Client: Which surface of the target, a DUF2336 domain-containing protein, does this 84-residue minibinder cover?

Target: MLLGTILKRLDDDGDAAVALEAIGDIVLLTEVAAMAAAYDETVGEYVSGAARRFAADAASEDWLALMTAIERNDDPARAVLERMVRWSLTRDGAGPAASGCNCRDGGPGDVPR

Starting binder: NESEAAEILIEAFAMADKVLEEVEEEAENLSKEELEKLGEKAMKELEEELKEFLKENGNVSEDKAEEIMRIVMYYFKEMFRLLN

Predicted starting complex, target first:
């Protein structure tokens, strides 16, 4: 499955949710669900958004790493999805809203993604 | 904006995928030299198509368009090597 096809599939929230669940990584799914909830999103909305944010904002080094993962993986669709989601989780976790304090000042939605 | 840049990049990858599929069909029974020539021709065709596409989509900056071109052409080159 080629990268353009994978990206178009991930643009649909339903397909994105199914694709994440199909990985079978319960720790990853739990992390995504928690972050999605912090942004008032479904899991599918978060995953689809992660792919779009990656496409818009990822640096050249992120793209190189993604393409290396495609080359080395029996399941390129899973590799792409997992890498984009972890990239998004890292970015969202580094934001001001993820300070670790329970005193939220309006949630993550107050900060541009 | 970011949403438009993402859509443009996704479509650019779709254009590369279409060329990769066409080339894969043509690559059957080719010698190594013929395959290399096919790849070079396909790369030039894709590059020209992408330039026209990005020019028509003036919503992205010239710097962003060049970045998109580099990413997608690198992807094409690596996938062509893997698939053929």
């Amino acid at each position: 499955m080629l990268l353009g096809t994978i990206l178009k599939r991930l643009d649909d929230d339903g397909d994105a949710a199914v694709a994440l669940e199909a990985i079978g990584d319960i720790v990853l799914l739990t992390e995504v669900a928690a972050m999605a909830a912090a942004y008032d999103e479904t899991v599918g909305e978060y995953v689809s958004g992660a792919a779009r944010r990656f496409a818009a904002d990822a640096a050249s080094e992120d793209w190189l790493a993604l393409m290396t993962a495609i080359e080395r993986n029996d399941d390129p669709a899973r590799a792409v999805l997992e890498r984009m989601v972890r990239w998004s989780l890292t970015r969202d976790g580094a934001g001001p809203a993820a300070s670790g304090c329970n005193c939220r000042d309006g949630g993550p939605g107050d900060v541009p993604r | 904006n970011e949403s438009e840049a993402a859509e443009i990049l996704i479509e650019a990858f779709a254009m590369a995928d279409k060329v990769l599929e066409e080339v894969e069909e043509e690559a059957e029974n080719l010698s190594k030299e013929e395959l290399e020539k096919l790849g070079e021709k396909a790369m030039k065709e894709l590059e020209e198509e992408l330039k026209e596409f990005l020019k028509e989509n003036g919503n992205v900056s010239e710097d962003k368009a060049e970045e998109i071109m580099r990413i997608v052409m690198y992807y094409f080159k690596e996938m062509f090597r893997l698939l053929n």

Consultant: A mostly helical patch, where the binder's first and third helices meet the target's hydrophobic L3, L7, W63 and M67 and charged K8, R52 and E71. All structures and outcomes here are computed, so experiments might show something different.

Client: What happens with the binder swaps D17Y and E21I?

Consultant: D17 hydrogen-bonds to the backbone of target G4 and T5 and rests against target L2, which E21 grazes. The pair is predicted to impair binding severely, and no reliable pose emerges. Losing those hydrogen bonds is a plausible cause.

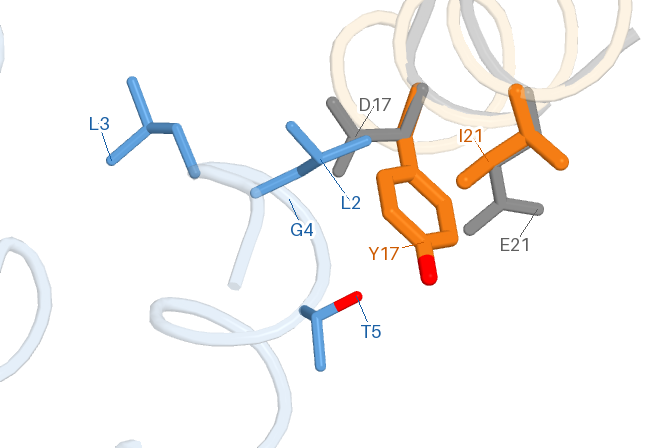
D17Y and E21I overlaid on the earlier pose, with old side chains gray, new ones orange and target L2 to T5 blue. Only one of the repeated predictions is pictured each time, with dashes for its possible hydrogen bonds; a bond that most other predictions lack is treated as absent in the text.

Client: And E11D with K64W?

Consultant: E11 forms a salt bridge with target K8, and K64 hydrogen-bonds to the backbone of target A56. This design is expected to hurt. The shorter D11 hardly reaches K8, W64 bonds to the backbone of target A55, and the binder shifts, taking its F13 off target W63 and M67. Either swap could be responsible.

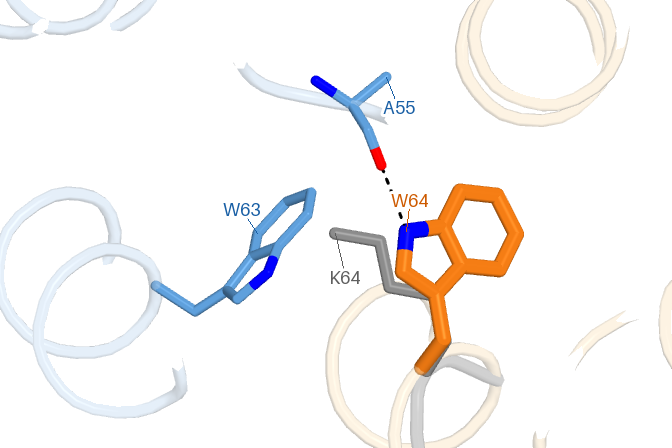
K64W near target A55 and W63, with the old binder overlaid on the new pose.

Client: What about S3R?

Consultant: S3 hydrogen-bonds to target R52. Predicted binding is essentially unchanged. R3 lies against R52 despite their like charges, perhaps making up for salt bridges lost by binder E7 and E11. The starting design remains the current lead.

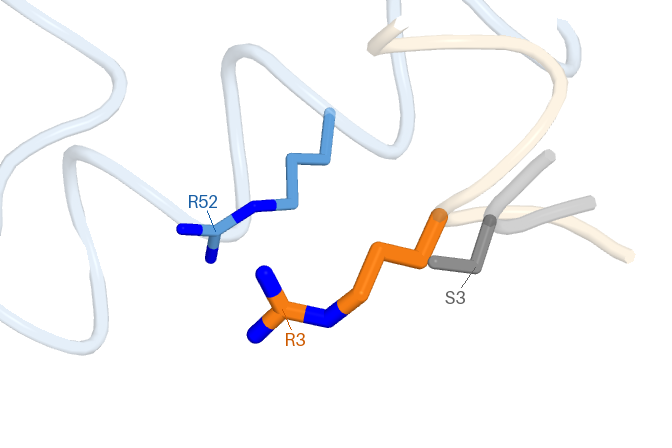
S3R beside target R52.

Client: Suppose S3P, F13Y and D17P come together?

Consultant: S3 and D17 make the hydrogen bonds just described, while F13 nestles among target L3, L7, W63 and M67. The trio is predicted to destabilize the complex greatly, leaving its pose uncertain. Prolines may disrupt the first helix, and tyrosine's hydroxyl may suit that greasy site poorly.

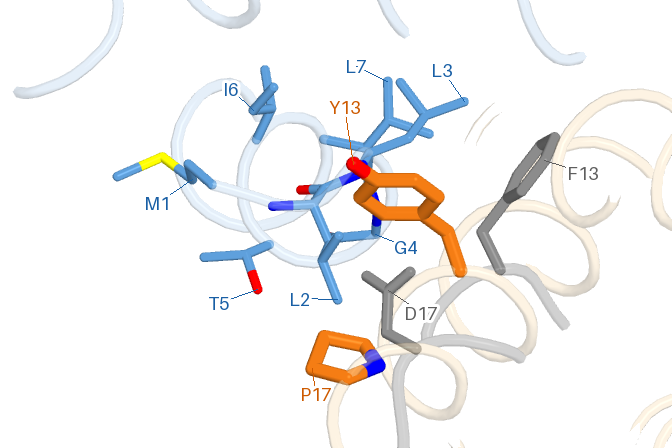
F13Y and D17P overlaid on the earlier pose, near target M1 to L7.

Client: How does I71S fare?

Consultant: I71, on the third helix, leans on target W63. The swap is expected to hurt badly. Serine scarcely reaches the ring, suggesting that this position needs hydrophobic bulk.

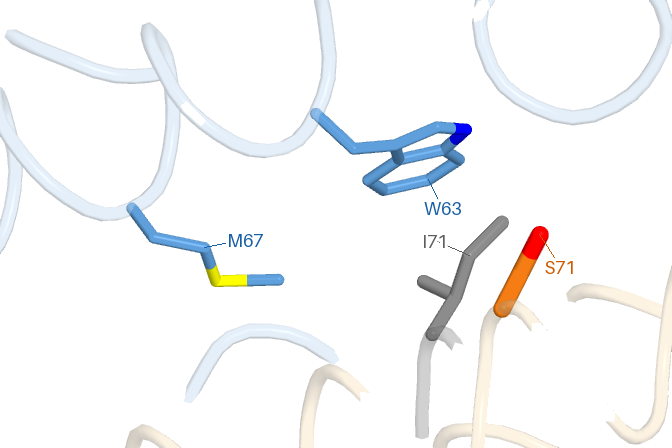
I71S near target W63 and M67.

Client: And L20D?

Consultant: L20 sits against target L2. Aspartate is predicted to impair binding. It only brushes L2, probably because a short, charged side chain makes a poor partner for leucine.

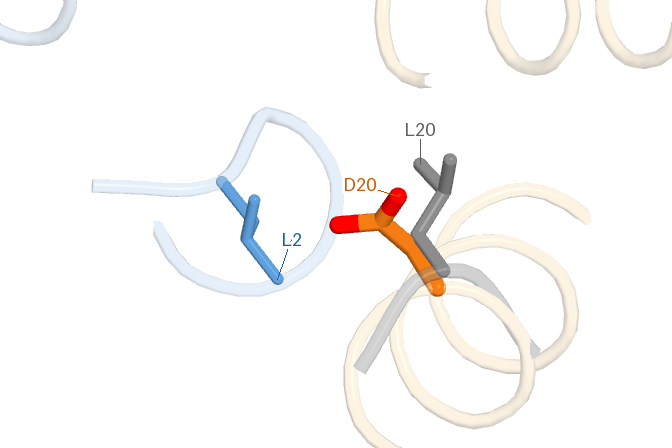
L20D beside target L2.

Client: What if S3R is paired with I71L?

Consultant: S3 bonds to target R52, and I71 contacts target W63. This design is predicted to improve binding and becomes the current lead. Both positions keep their partners, while binder I10 gains target D11 and binder E7 loses its salt bridge. Since S3R alone is neutral, leucine likely supplies the gain, perhaps by fitting the ring better.

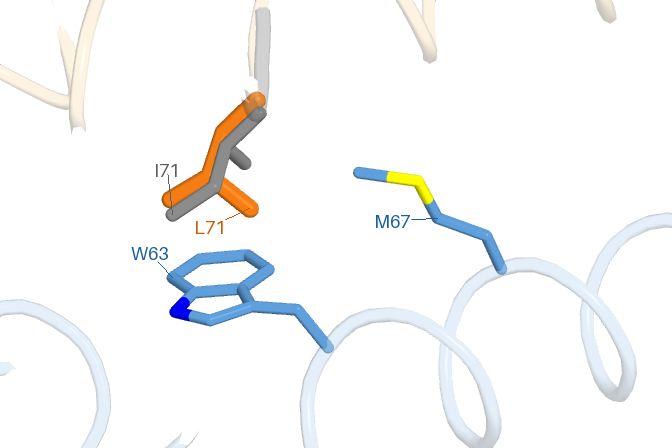
I71L near target W63 and M67.

Client: What do F13Y and D17R do?

Consultant: F13 occupies the target's hydrophobic patch, and D17 holds the backbone of target G4 and T5. Together the swaps are expected to hurt severely, with no dependable pose. Arginine may be unsuited to the start of that target helix, though the tyrosine could also matter.

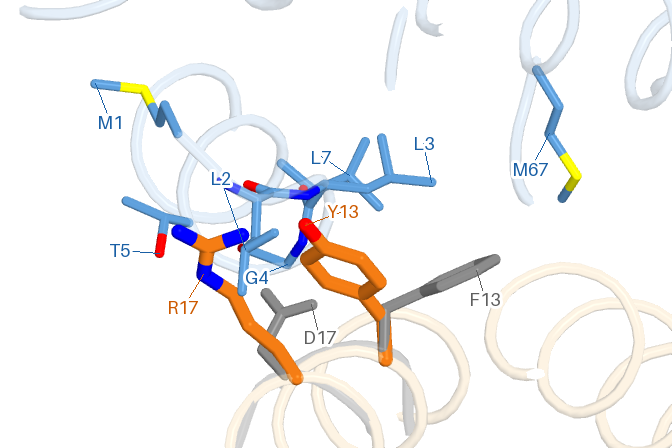
F13Y and D17R overlaid on the earlier pose, near target L3, G4, T5, L7 and M67.

Client: How about E78R?

Consultant: E78 lies near target E71, another negative charge. The reversal is predicted to stabilize the complex and joins the current lead. R78 hydrogen-bonds to the backbone of target I70 and N73 and touches target P76. These contacts and relief of repulsion probably outweigh some packing lost by binder F13 and Y74.

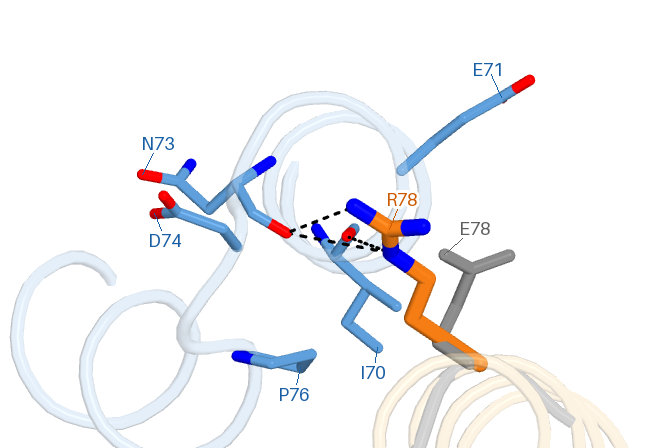
E78R near target I70, E71, N73 and P76, with the old binder overlaid on the new pose.

Client: And N1S with E2D?

Consultant: N1 has no lasting target contact, while E2 touches target A56 near the like-charged D57. The pair is expected to make little difference and is not kept. S1 stays free, and D2 retains A56 while avoiding D57, so that repulsion seems minor.

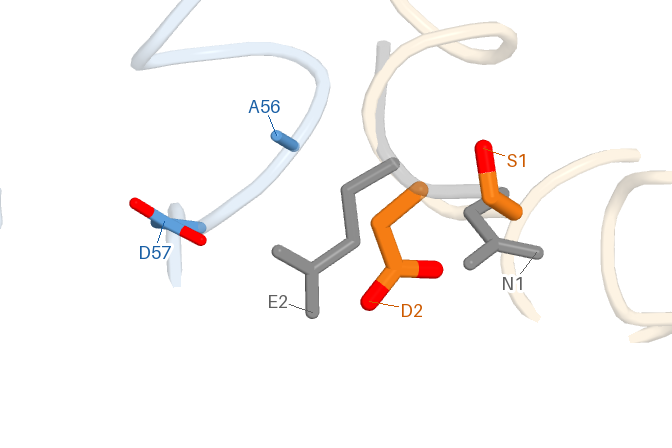
E2D and N1S with target A56 and D57.

Client: What comes of L9V and N29K?

Consultant: L9 contacts target A55 and W63, and N29 has no steady partner on the target. The swaps are predicted to improve binding, and both carry forward. V9 keeps those neighbors and K29 stays free, but the pose shifts and binder F13 regains W63. A smaller residue may let the helix settle, although neither swap is isolated.

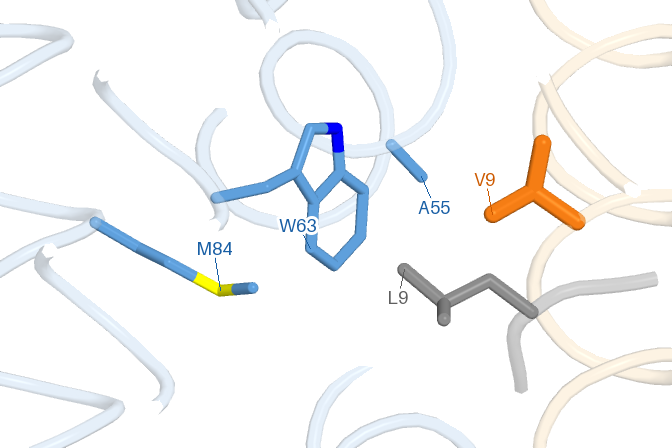
L9V near target A55, W63 and M84.

Client: What about A6L with D17H?

Consultant: A6 touches target R52, and D17 bonds to target G4 and T5. This design is predicted to destabilize the complex. L6 adds target D11, A51 and A55, but H17 merely grazes target L2, and binder E11 loses its salt bridge. The extra packing apparently cannot repay the lost polar contacts.

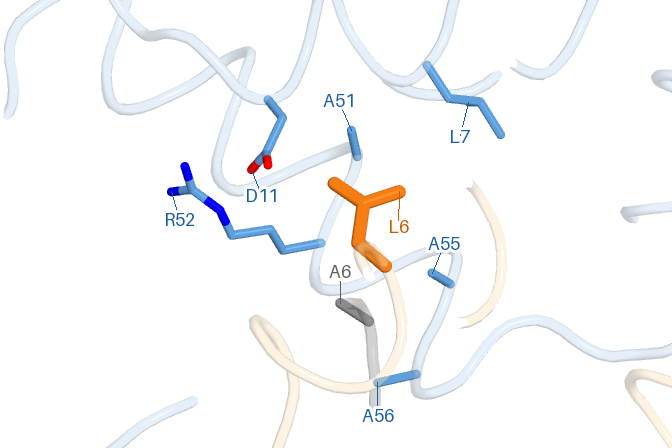
A6L among target D11, A51, R52 and A55.

Client: And E2Q, L71V and R78H?

Consultant: In the current lead, E2 touches target R53 and L71 meets target W63. R78 now contacts target M67 and T68 and forms a salt bridge with target E71. The combination is predicted to impair binding sharply. Q2 gains a hydrogen bond to target D57 and V71 still reaches W63, but H78 lacks the salt bridge and binder F13 leaves W63 and M67. Those losses may dominate.

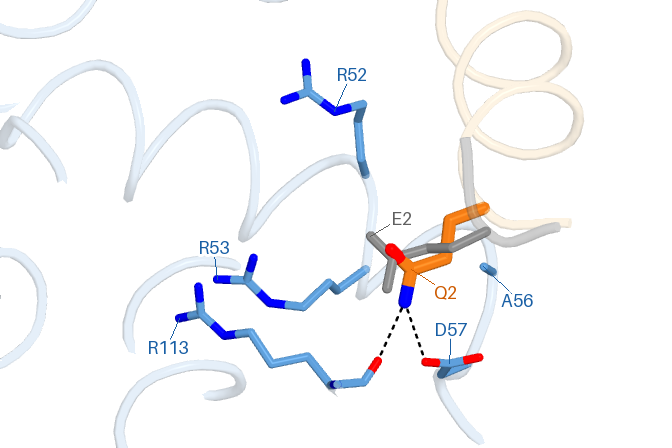
E2Q near target R53, A56, D57 and R113.

Client: How do V9H and D17F fare?

Consultant: V9 rests on target A55 and W63, and D17 bonds to the target backbone. They are expected to hurt greatly, and the binder cannot be placed reliably. Histidine brings polarity to a hydrophobic contact and phenylalanine's ring cannot replace those bonds, so both may contribute.

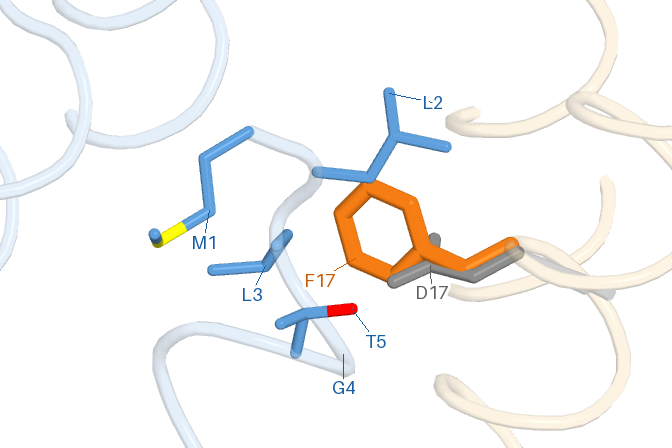
D17F overlaid on the earlier pose, near target M1 to T5.

Client: What about D17H, E21Y and K64M?

Consultant: D17 bonds to target G4 and T5, E21 skims target L2, and K64 bonds to target A56. This design is predicted to destabilize the complex severely. No trustworthy pose results, possibly because hydrogen bonds to the target backbone disappear at two sites.

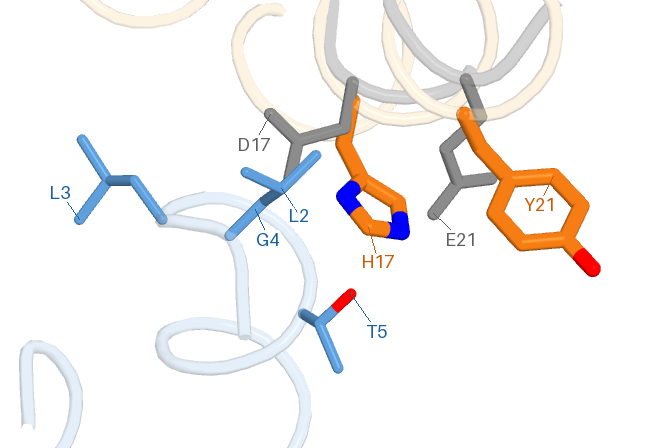
D17H and E21Y near target L2 to T5.

Client: And D17Q with Y74F?

Consultant: D17 holds that same stretch of backbone, and Y74 lies against target L64 and M67. The pair is predicted to impair binding greatly. Yet Q17 keeps the backbone bonds and F74 keeps its neighbors. Binder R78 leaves M67, but the contacts do not explain so large a drop.

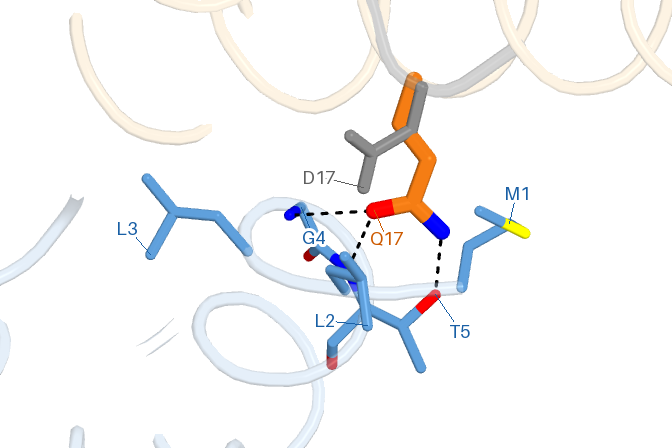
D17Q near target M1 to T5.

Client: What happens with A5V, A14L and L35V?

Consultant: A5 touches target A56, A14 touches target K8, and L35 makes no lasting target contact. The trio is expected to help and enters the current lead. V5 keeps A56, V35 stays off the interface, and L14 spans target G4 and K8. Added packing may outweigh the loss of binder E11's salt bridge, though no single swap can be credited.

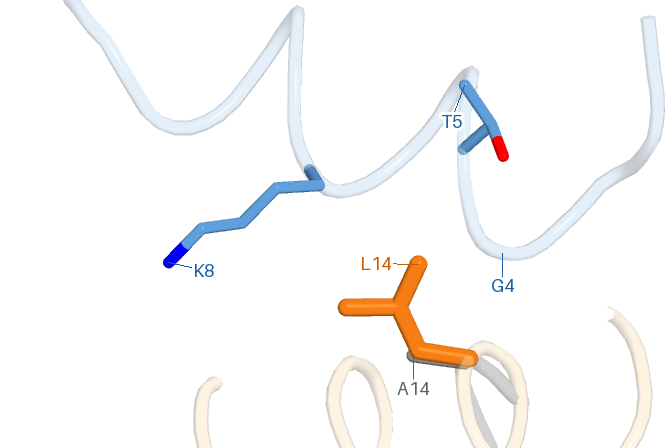
A14L near target G4, T5 and K8.

Client: Which design is best overall?

Consultant: That one, which carries S3R, A5V, L9V, A14L, N29K, L35V, I71L and E78R and is predicted to improve binding greatly over the start.

Its sequence: NEREVAEIVIEAFLMADKVLEEVEEEAEKLSKEEVEKLGEKAMKELEEELKEFLKENGNVSEDKAEEIMRLVMYYFKRMFRLLN

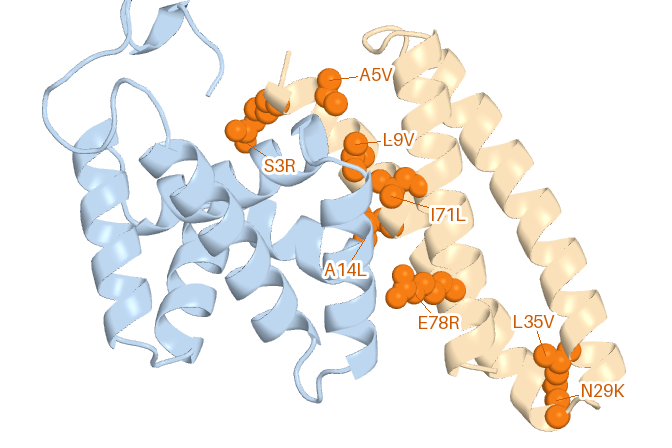
The final complex, with the target pale blue, the binder pale orange and side chains that differ from the start as orange spheres.

Client: So what does this target want from a binder?

Consultant: The predictions favor a hydrophobic center, with binder V9, F13, L71, Y74 and Y75 covering the target's patch around L3, W63 and M67, and binder L20 on target L2. Leucine appears best of the residues tried at binder position 71, and V5 and L14 fit alongside this core.

At the edges, they favor binder R78 near target E71, and binder D17 on the backbone of target G4 and T5, where it probably caps the helix. Every design replacing D17 is expected to hurt, though each carries other swaps too. The predictions argue against serine at binder position 71, negative charge at 20 or 78 and, less certainly, tyrosine at 13 or prolines in the first helix.